Mutating a nanobody against HyaE

The target is hydrogenase-1 operon protein HyaE from Insolitispirillum peregrinum: MSVHLDRLQTLGATRLNAATVADFLTAPDCLILVPGNPTRVREANDAAVIFPDLVQAVQAATGRSLAVGFLPSEDETEALRAELGVLAYPCVIAWRNGAFAGVVAHLRPWSEYVSETTALFPAVAA

The starting nanobody, numbered sequentially along its chain, is: QVQLVETGGGLVQPGGSLRLSCTASGFTLSTGVSTWYRQAPGKQRELVAVILTGLGLTNYTDSVRGRFTISRDNTKNMVYLQMNSLKPEDTAVYYCNVGAAESWGQGTQVTVSS

The two are predicted to dock like this:
Amino acid sequence: MSVHLDRLQTLGATRLNAATVADFLTAPDCLILVPGNPTRVREANDAAVIFPDLVQAVQAATGRSLAVGFLPSEDETEALRAELGVLAYPCVIAWRNGAFAGVVAHLRPWSEYVSETTALFPAVAA
Amino acid sequence: QVQLVETGGGLVQPGGSLRLSCTASGFTLSTGVSTWYRQAPGKQRELVAVILTGLGLTNYTDSVRGRFTISRDNTKNMVYLQMNSLKPEDTAVYYCNVGAAESWGQGTQVTVSS
């Protein structure tokens, strides 16, 4: 798990914790990966591996630039996951302009994953 | 269904202060993210301040940092925005949002003019 999350951080995703979350949520369009603990969540590593591709596809489909972050599944983020309403693992959650915009719970077939996540960010008008 | 009521707006002189209140019904503020926004005529609604109500973590847009303070009282199910050192560019209708709300409240007008 940590190698995949370290990769996300290297690619520019924000590691969310008490020090970063309030600043992160001020961005206009946020997508947050919550992979879960890979010892208990079979799909956690796969969710982390595919997340950069999901972000690219959603940005292409919506014309939006997303602020991208992840919540590690550690004791220090348990209260934070509760604040953000996390109920399932893995999931991606959308925050738009400081408000909850939706969730896609569990891994999905690729086209479904892209379309359901895209629906959380209405396309920018031409 | 969550219902939001914003109060506390008014007309003030530059440099003045106002305290806005957000009351939510049908939703408990003990955890979750609450946000104040504002919208001036002809402009997009912009985020002003955010608070994670359980943890008490806050942030602000740069234009209000140091002048505005977001806070909450979870026992009263209320979120506040203390606005100090008000400027004409703070003139707007102010709205709150609490995580589960699907629609905006009426907002409260703040007008800063001499």
């Amino acid at each position: 798990m940590s190698v995949h999350l370290d990769r996300l951080q290297t690619l520019g995703a924000t590691r969310l914790n008490a020090a970063t979350v309030a600043d992160f949520l001020t961005a206009p369009d946020c997508l947050i990966l919550v992979p879960g603990n890979p010892t208990r969540v079979r799909e956690a590593n796969d969710a982390a591996v595919i997340f950069p591709d999901l972000v690219q596809a959603v940005q292409a489909a919506t014309g939006r630039s997303l602020a991208v972050g992840f919540l590690p599944s550690e004791d220090e983020t348990e209260a934070l996951r509760a604040e953000l309403g996390v109920l399932a693992y893995p999931c991606v959650i959308a925050w738009r302009n400081g408000a909850f915009a939706g969730v896609v719970a569990h891994l999905r077939p690729w086209s479904e994953y892209v379309s359901e996540t895209t629906a959380l960010f209405p396309a920018v008008a031409a | 269904q969550v219902q939001l009521v914003e109060t506390g707006g008014g007309l003030v002189q530059p440099g003045g202060s106002l305290r806005l209140s957000c009351t939510a019904s049908g939703f408990t503020l003990s955890t979750g993210v609450s946000t104040w926004y504002r919208q001036a005529p002809g402009k997009q609604r912009e985020l002003v301040a955010v608070i994670l109500t359980g943890l008490g973590l806050t942030n602000y847009t740069d234009s209000v940092r140091g002048r505005f303070t977001i806070s909450r009282d979870n026992t009263k199910n209320m979120v506040y925005l203390q606005m100090n050192s008000l400027k004409p560019e703070d003139t707007a209708v102010y709205y709150c949002n609490v995580g589960a709300a699907e629609s905006w409240g009426q907002g409260t007008q703040v007008t800063v003019s001499s």

All structures and binding changes described here are computational predictions, not experimental observations.

1. What happens with serine in place of the nanobody's Thr35 and aspartate in place of Thr58? Thr35, in CDR1, hydrogen-bonds to the backbone of target Gly98, while Thr58, in CDR2, grazes target Ala22. The candidate is predicted to bind much more weakly, so the starting sequence remains the working design. No reliable binding arrangement emerges. Serine keeps the hydroxyl but lacks the methyl group that may orient it, and the aspartate could be repelled by target Asp23.

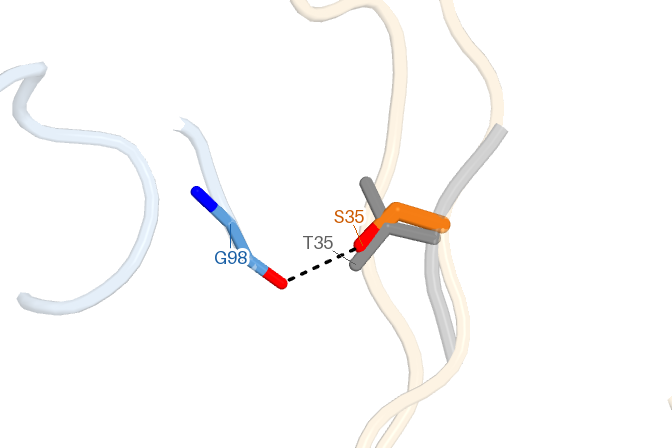
Serine in place of Thr35 near target Gly98, with the old side chain gray, the new one orange and the target blue. Here and below, any dashes link polar atoms that lie close in one sampled model; the description keeps to bonds found in a majority of the models.

2. How does the nanobody fare with arginine in place of Thr31 and glutamine in place of Gly99? Thr31, in CDR1, rests against target Glu83, and Gly99, in CDR3, makes no lasting contact. Computed binding goes up, and this becomes the working design. Arg31 still meets Glu83, while Gln99 reaches target Trp95 and Phe100. Covering aromatic surface and placing a positive charge near the glutamate could each help.

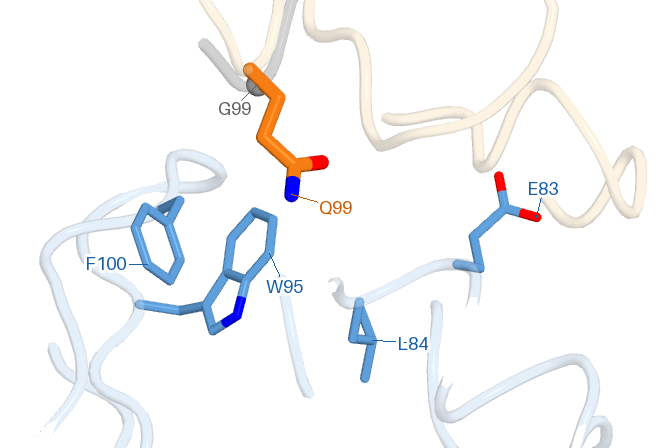
Glutamine in place of Gly99, with target Glu83, Leu84, Trp95 and Phe100.

3. What about lysine in place of Arg31 and alanine in place of Gly54? Arg31 lies against target Glu83, to which Gly54, in CDR2, makes a backbone hydrogen bond. The calculation disfavors the pair, and it is set aside. Ala54 keeps the bond, but Lys31 only brushes target Ala82 and Glu83. Lysine may cover this surface less well than arginine despite having the same charge, though the alanine could share the cost.

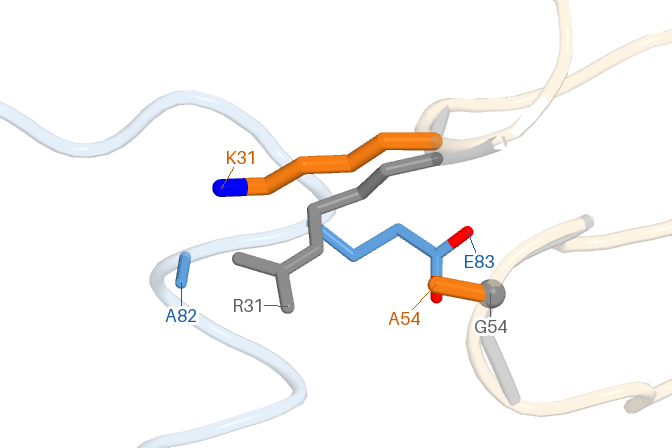
Lysine in place of Arg31 and alanine in place of Gly54, beside target Ala82 and Glu83.

4. What follows from glutamate in place of Gly32 and isoleucine in place of Thr58? The backbone of Gly32, in CDR1, hydrogen-bonds to target Glu83, and Thr58 lightly touches target Ala22. These mutations are predicted to impair binding severely and are dropped. The model cannot place the nanobody with confidence. One plausible cause is the new negative charge beside Glu83, where there was previously no side chain to accommodate.

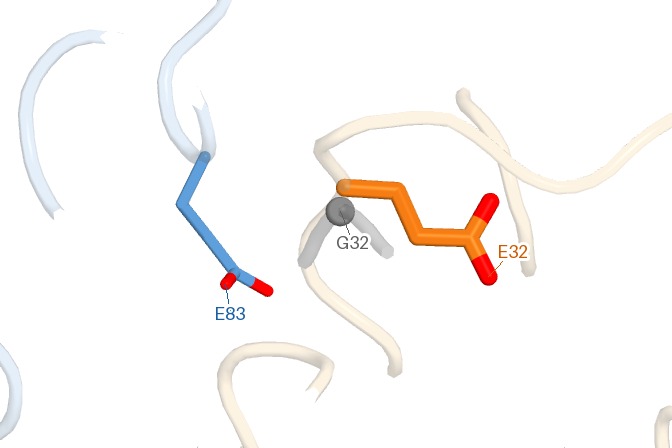
Glutamate in place of Gly32, overlaid on the earlier complex near target Glu83.

5. How does binding respond to threonine in place of Val50 and arginine in place of Leu55, both in CDR2? Val50 skims target Ala22 and Thr26. Leu55 sits against Ala79, Leu80 and Glu83 on a target helix and bonds to Glu83 through its backbone. The candidate underperforms badly in silico and is discarded. With no dependable complex to inspect, a reasonable guess is that both mutations put polar groups where nonpolar ones suit the surface, especially beside Ala79 and Leu80.

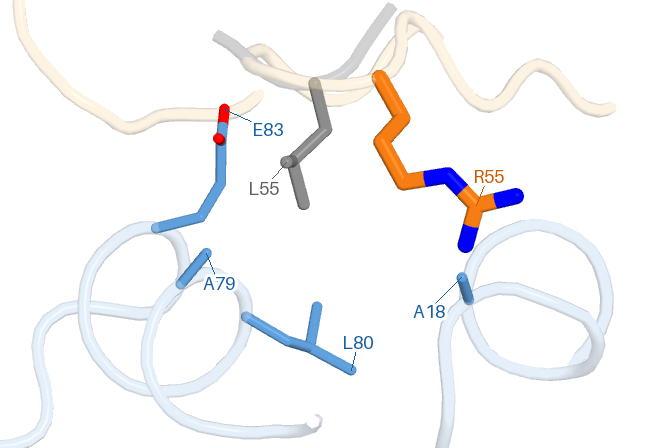
Arginine in place of Leu55, overlaid on the earlier complex with target Ala18, Ala79, Leu80 and Glu83.

6. What is the effect of isoleucine in place of Leu52 and valine in place of Leu57? These CDR2 leucines contact target Glu83 and Ala18, respectively. Computed binding falls sharply, leaving the working design unchanged. The complex is too uncertain to assign contacts. Both replacements are hydrophobic, but they branch closer to the backbone than leucine does, which may crowd the loop or alter its fit.

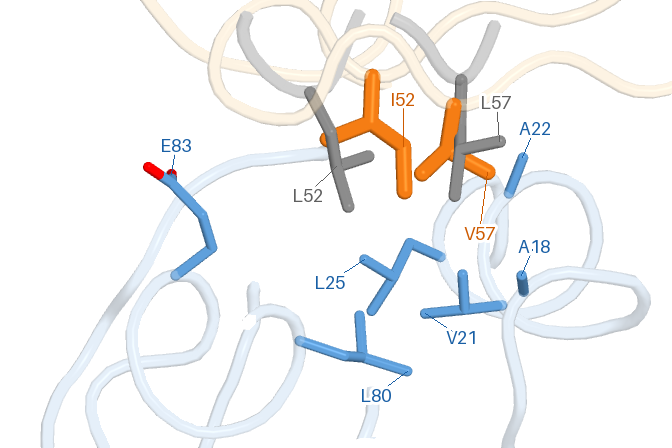
Isoleucine in place of Leu52 and valine in place of Leu57, with target Ala18, Val21, Leu80 and Glu83.

7. What results from leucine in place of Val33, asparagine in place of Thr35, histidine in place of Thr53 and methionine in place of Leu57? Val33 touches target Trp95 and Leu57 touches Ala18, while Thr35 bonds to target Gly98 and the Thr53 backbone to Glu83. The set is strongly disfavored by the calculation and is not kept. The nanobody shifts: Leu33 meets target Leu25 and Thr26 and forms a backbone bond with Gly98, and Met57 moves to Ala79 and Leu80. Hydrogen bonds disappear at nanobody positions 32, 35 and 53, as does the one from framework Tyr37 to the backbone of target Asn97. The new packing apparently cannot repay those losses.

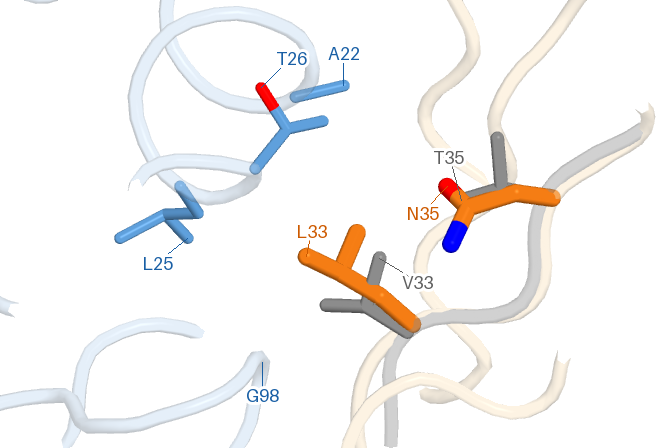
Leucine in place of Val33 and asparagine in place of Thr35 near target Leu25, Thr26 and Gly98, with the old nanobody overlaid on the new position.

8. What do glutamine in place of Gly54 and serine in place of Asn59 do? Gly54 has its backbone bond to target Glu83. Asn59, in CDR2, lies along Ala22, Asp23 and Thr26 of another target helix, hydrogen-bonding to Asp23. This candidate is predicted to bind more tightly and takes over as the working design. Both bonds survive. Ser59 gives up Thr26 and Gln99 loses target Phe100, but Val50 now presses against target Ala22 and Thr26, and Leu52 gains Ala22. The shorter serine may let CDR2 settle closer, although its effect cannot be separated from the glutamine's.

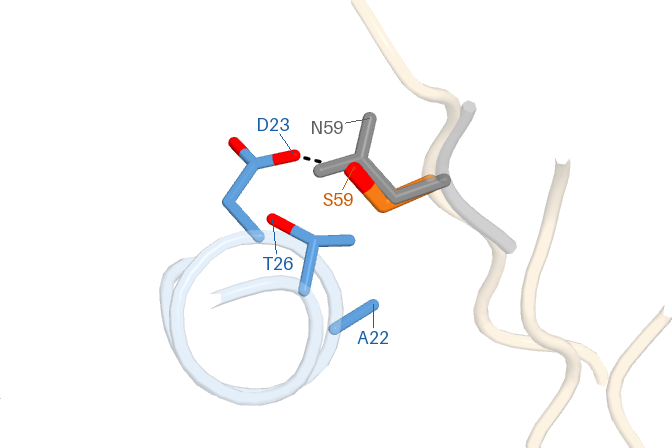
Serine in place of Asn59, with target Ala22, Asp23 and Thr26.

9. Where does binding go with isoleucine in place of both Leu55 and Leu57, serine in place of Thr58 and leucine in place of Ser59? The leucines cover target Ala79, Leu80 and Ala18, Thr58 grazes Ala22, and Ser59 bonds to Asp23. Computed binding goes down steeply, and none of the mutations is retained. No trustworthy complex is found. Leucine's side chain cannot hydrogen-bond to Asp23, and the isoleucines may fit their patches poorly.

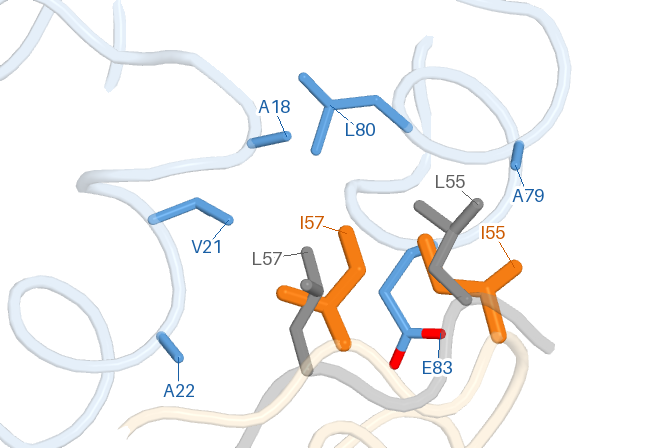
Isoleucine in place of Leu55 and Leu57, with target Ala18, Ala79, Leu80 and Glu83.

10. What comes of alanine in place of Ser34 and proline in place of Leu57? Ser34, in CDR1, has no consistent target contact, whereas Leu57 rests on Ala18 in a target loop. The pair is predicted to impair binding greatly, so the working design stands. Ala34 stays clear of the target, Pro57 keeps Ala18, and Leu52 gains target Val21. However, Gly32 loses its bond to target Glu83 and Val50 leaves Thr26. These modest changes do not readily explain so large a drop.

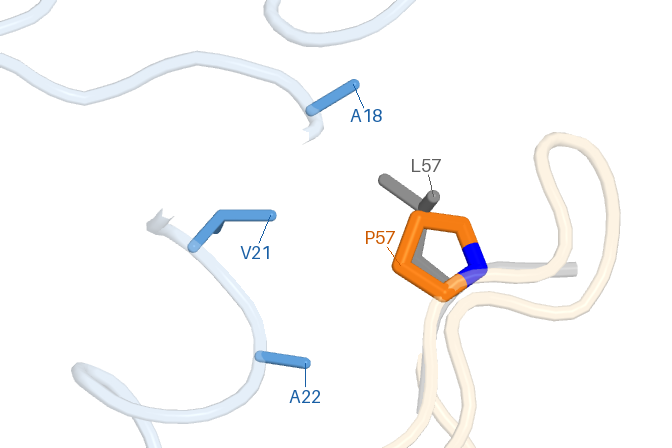
Proline in place of Leu57, with target Ala18, Val21 and Ala22.

11. How does a candidate do with phenylalanine in place of Arg31, alanine in place of Val50, isoleucine in place of Leu57 and glycine in place of Ser59? Arg31 now only brushes target Glu83, Val50 covers Ala22 and Thr26, Leu57 meets Ala18, and Ser59 bonds to Asp23. It is predicted to bind far more weakly and is abandoned. Its position on the target is unresolved. Trimming residues 50 and 59 probably removes both packing and a hydrogen bond along the same helix.

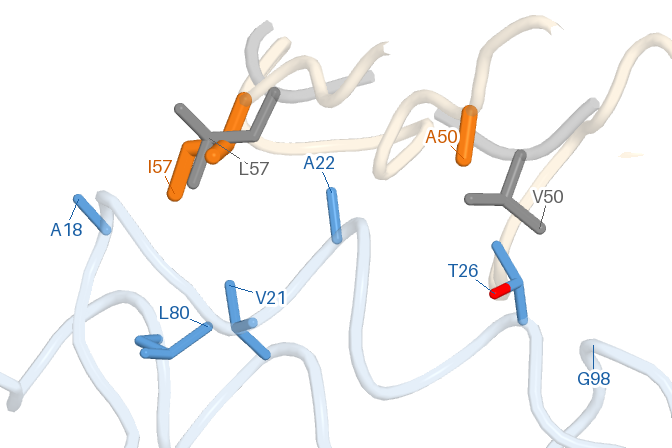
Isoleucine in place of Leu57 and alanine in place of Val50, with target Ala18, Ala22 and Thr26.

12. What changes with phenylalanine in place of Leu52 and tyrosine in place of Leu55? Leu52 touches target Ala22 and Glu83, and Leu55 lies against Ala79 and Leu80. The candidate substantially underperforms in silico and goes no further. Phe52 reaches target Val21, Leu25, Leu80, Glu83 and Trp95, while Tyr55 moves to Ala82 and Glu83. The nanobody shifts, bringing Arg31 to target Gly85, Trp95 and Phe100 but breaking the hydrogen bonds of Gly32, Thr35 and Tyr37. The rings seem too bulky for the original fit.

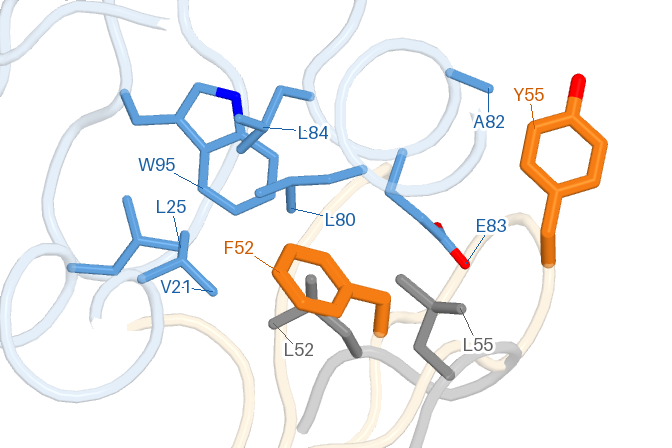
Phenylalanine in place of Leu52 and tyrosine in place of Leu55, with target Val21, Leu25, Leu80, Glu83 and Trp95.

13. What happens with valine in place of Gly32, glycine in place of Leu52, isoleucine in place of Leu57 and alanine in place of Thr58? Gly32 bonds to target Glu83, Leu52 contacts Ala22 and Glu83, Leu57 meets Ala18, and Thr58 skims Ala22. The calculation heavily disfavors this combination, and the working design stays. No convincing complex forms in the model. Removing the Leu52 side chain likely leaves a gap between the target helices, and valine may crowd Glu83.

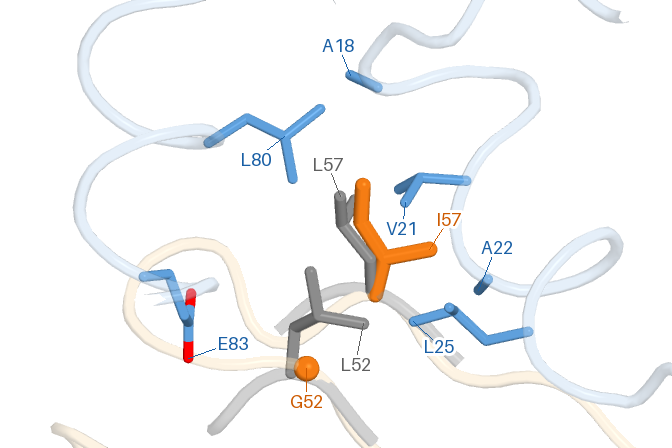
Isoleucine in place of Leu57 and glycine in place of Leu52, overlaid on the earlier complex with target Ala18, Ala22 and Glu83.

14. What about leucine in place of Arg31, alanine in place of Ser34, proline in place of Leu57 and arginine in place of Thr58? Arg31 and Thr58 lightly touch target Glu83 and Ala22, respectively, Leu57 rests on Ala18, and Ser34 has no steady partner. The candidate outperforms the working design in silico and replaces it. Leu31 and Ala34 make no stable contact, Pro57 keeps Ala18, and Arg58 just reaches Ala22. Gln54 now leans on target Glu83 and Leu52 gains Val21, while Gly32 loses its bond and Val50 leaves Thr26. Candidate 10 also had Ala34 and Pro57, so the reversal comes from Leu31, Arg58 or both, though their sparse contacts do not show why.

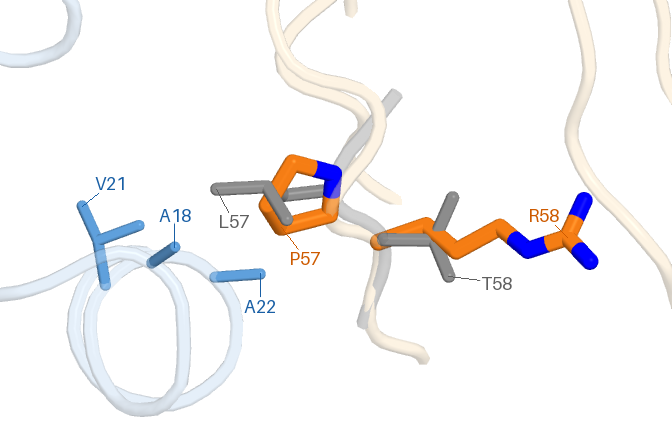
Proline in place of Leu57 and arginine in place of Thr58, with target Ala18, Val21 and Ala22.

15. How does binding respond to histidine in place of Leu52 and valine in place of Arg58? Leu52 nestles against target Val21, Ala22 and Glu83, while Arg58 grazes Ala22. Computed binding drops markedly, and both mutations are rejected. The placement of the nanobody is uncertain. A flat, polar ring may suit this partly hydrophobic site poorly, and any benefit from the arginine is also gone.

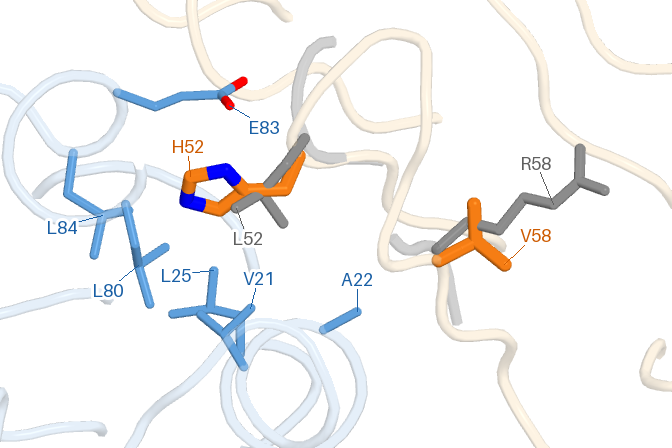
Histidine in place of Leu52 and valine in place of Arg58, overlaid on the earlier complex with target Val21, Ala22 and Glu83.

16. What follows from asparagine in place of Ser59 and glycine in place of Gln99? Ser59 touches target Ala22 and bonds to Asp23, and Gln99 lies against Trp95. Restoring these starting residues is predicted to impair binding severely, so the working design is kept. The model yields no reliable complex. Glycine cannot cover Trp95, and asparagine, though accommodated at the start, may no longer fit the remodeled CDR2.

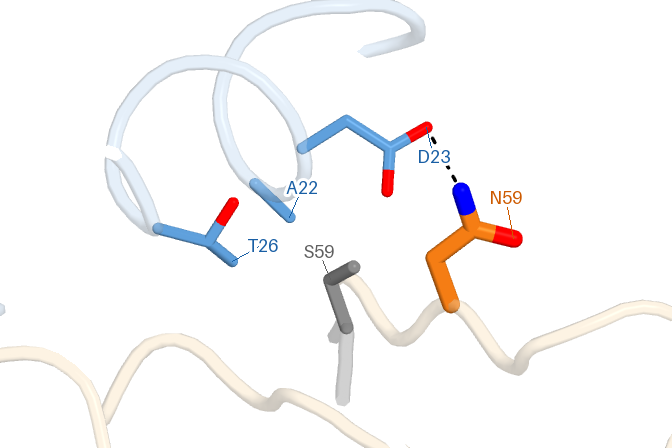
Asparagine in place of Ser59, with target Ala22, Asp23 and Thr26.

The best design is candidate 14, which builds on candidates 2 and 8 and is predicted to bind far more tightly than the starting nanobody: QVQLVETGGGLVQPGGSLRLSCTASGFTLSLGVATWYRQAPGKQRELVAVILTQLGPRSYTDSVRGRFTISRDNTKNMVYLQMNSLKPEDTAVYYCNVQAAESWGQGTQVTVSS

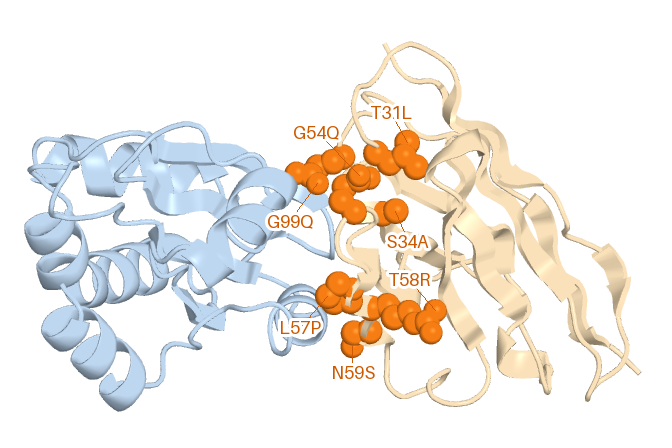
The final complex, with the target pale blue, the nanobody pale orange and side chains that differ from the start as orange spheres.

The predictions favor a nanobody that spans two target helices and the neighboring strand and loop. Target Glu83 takes hydrogen bonds from the backbone of nanobody residues 53 to 55. Around it, the calculation prefers medium-sized aliphatic side chains: Leu52 against target Val21 and Ala22, and Leu55 against Ala79 and Leu80. Target Asp23 suits a small hydrogen-bonding partner such as Ser59, and Ala18 accepts Leu57 or, depending on other mutations, Pro57. Elsewhere, the nanobody's Val33 and Gln99 cover target Trp95, framework Leu47 meets Thr26, and the hydroxyl-bearing Thr35 and Tyr37 bond to the backbone of Gly98 and Asn97.

The predictions argue against replacing the leucines at nanobody positions 52 and 55, whether with rings, polar groups or isoleucine. They also discourage side chains at 32, isoleucine or valine at 57, added negative charge near the target's acidic residues, and new packing gained at the expense of the Thr35 and Tyr37 bonds. Because every candidate combines mutations, these preferences are inferences from groups of changes.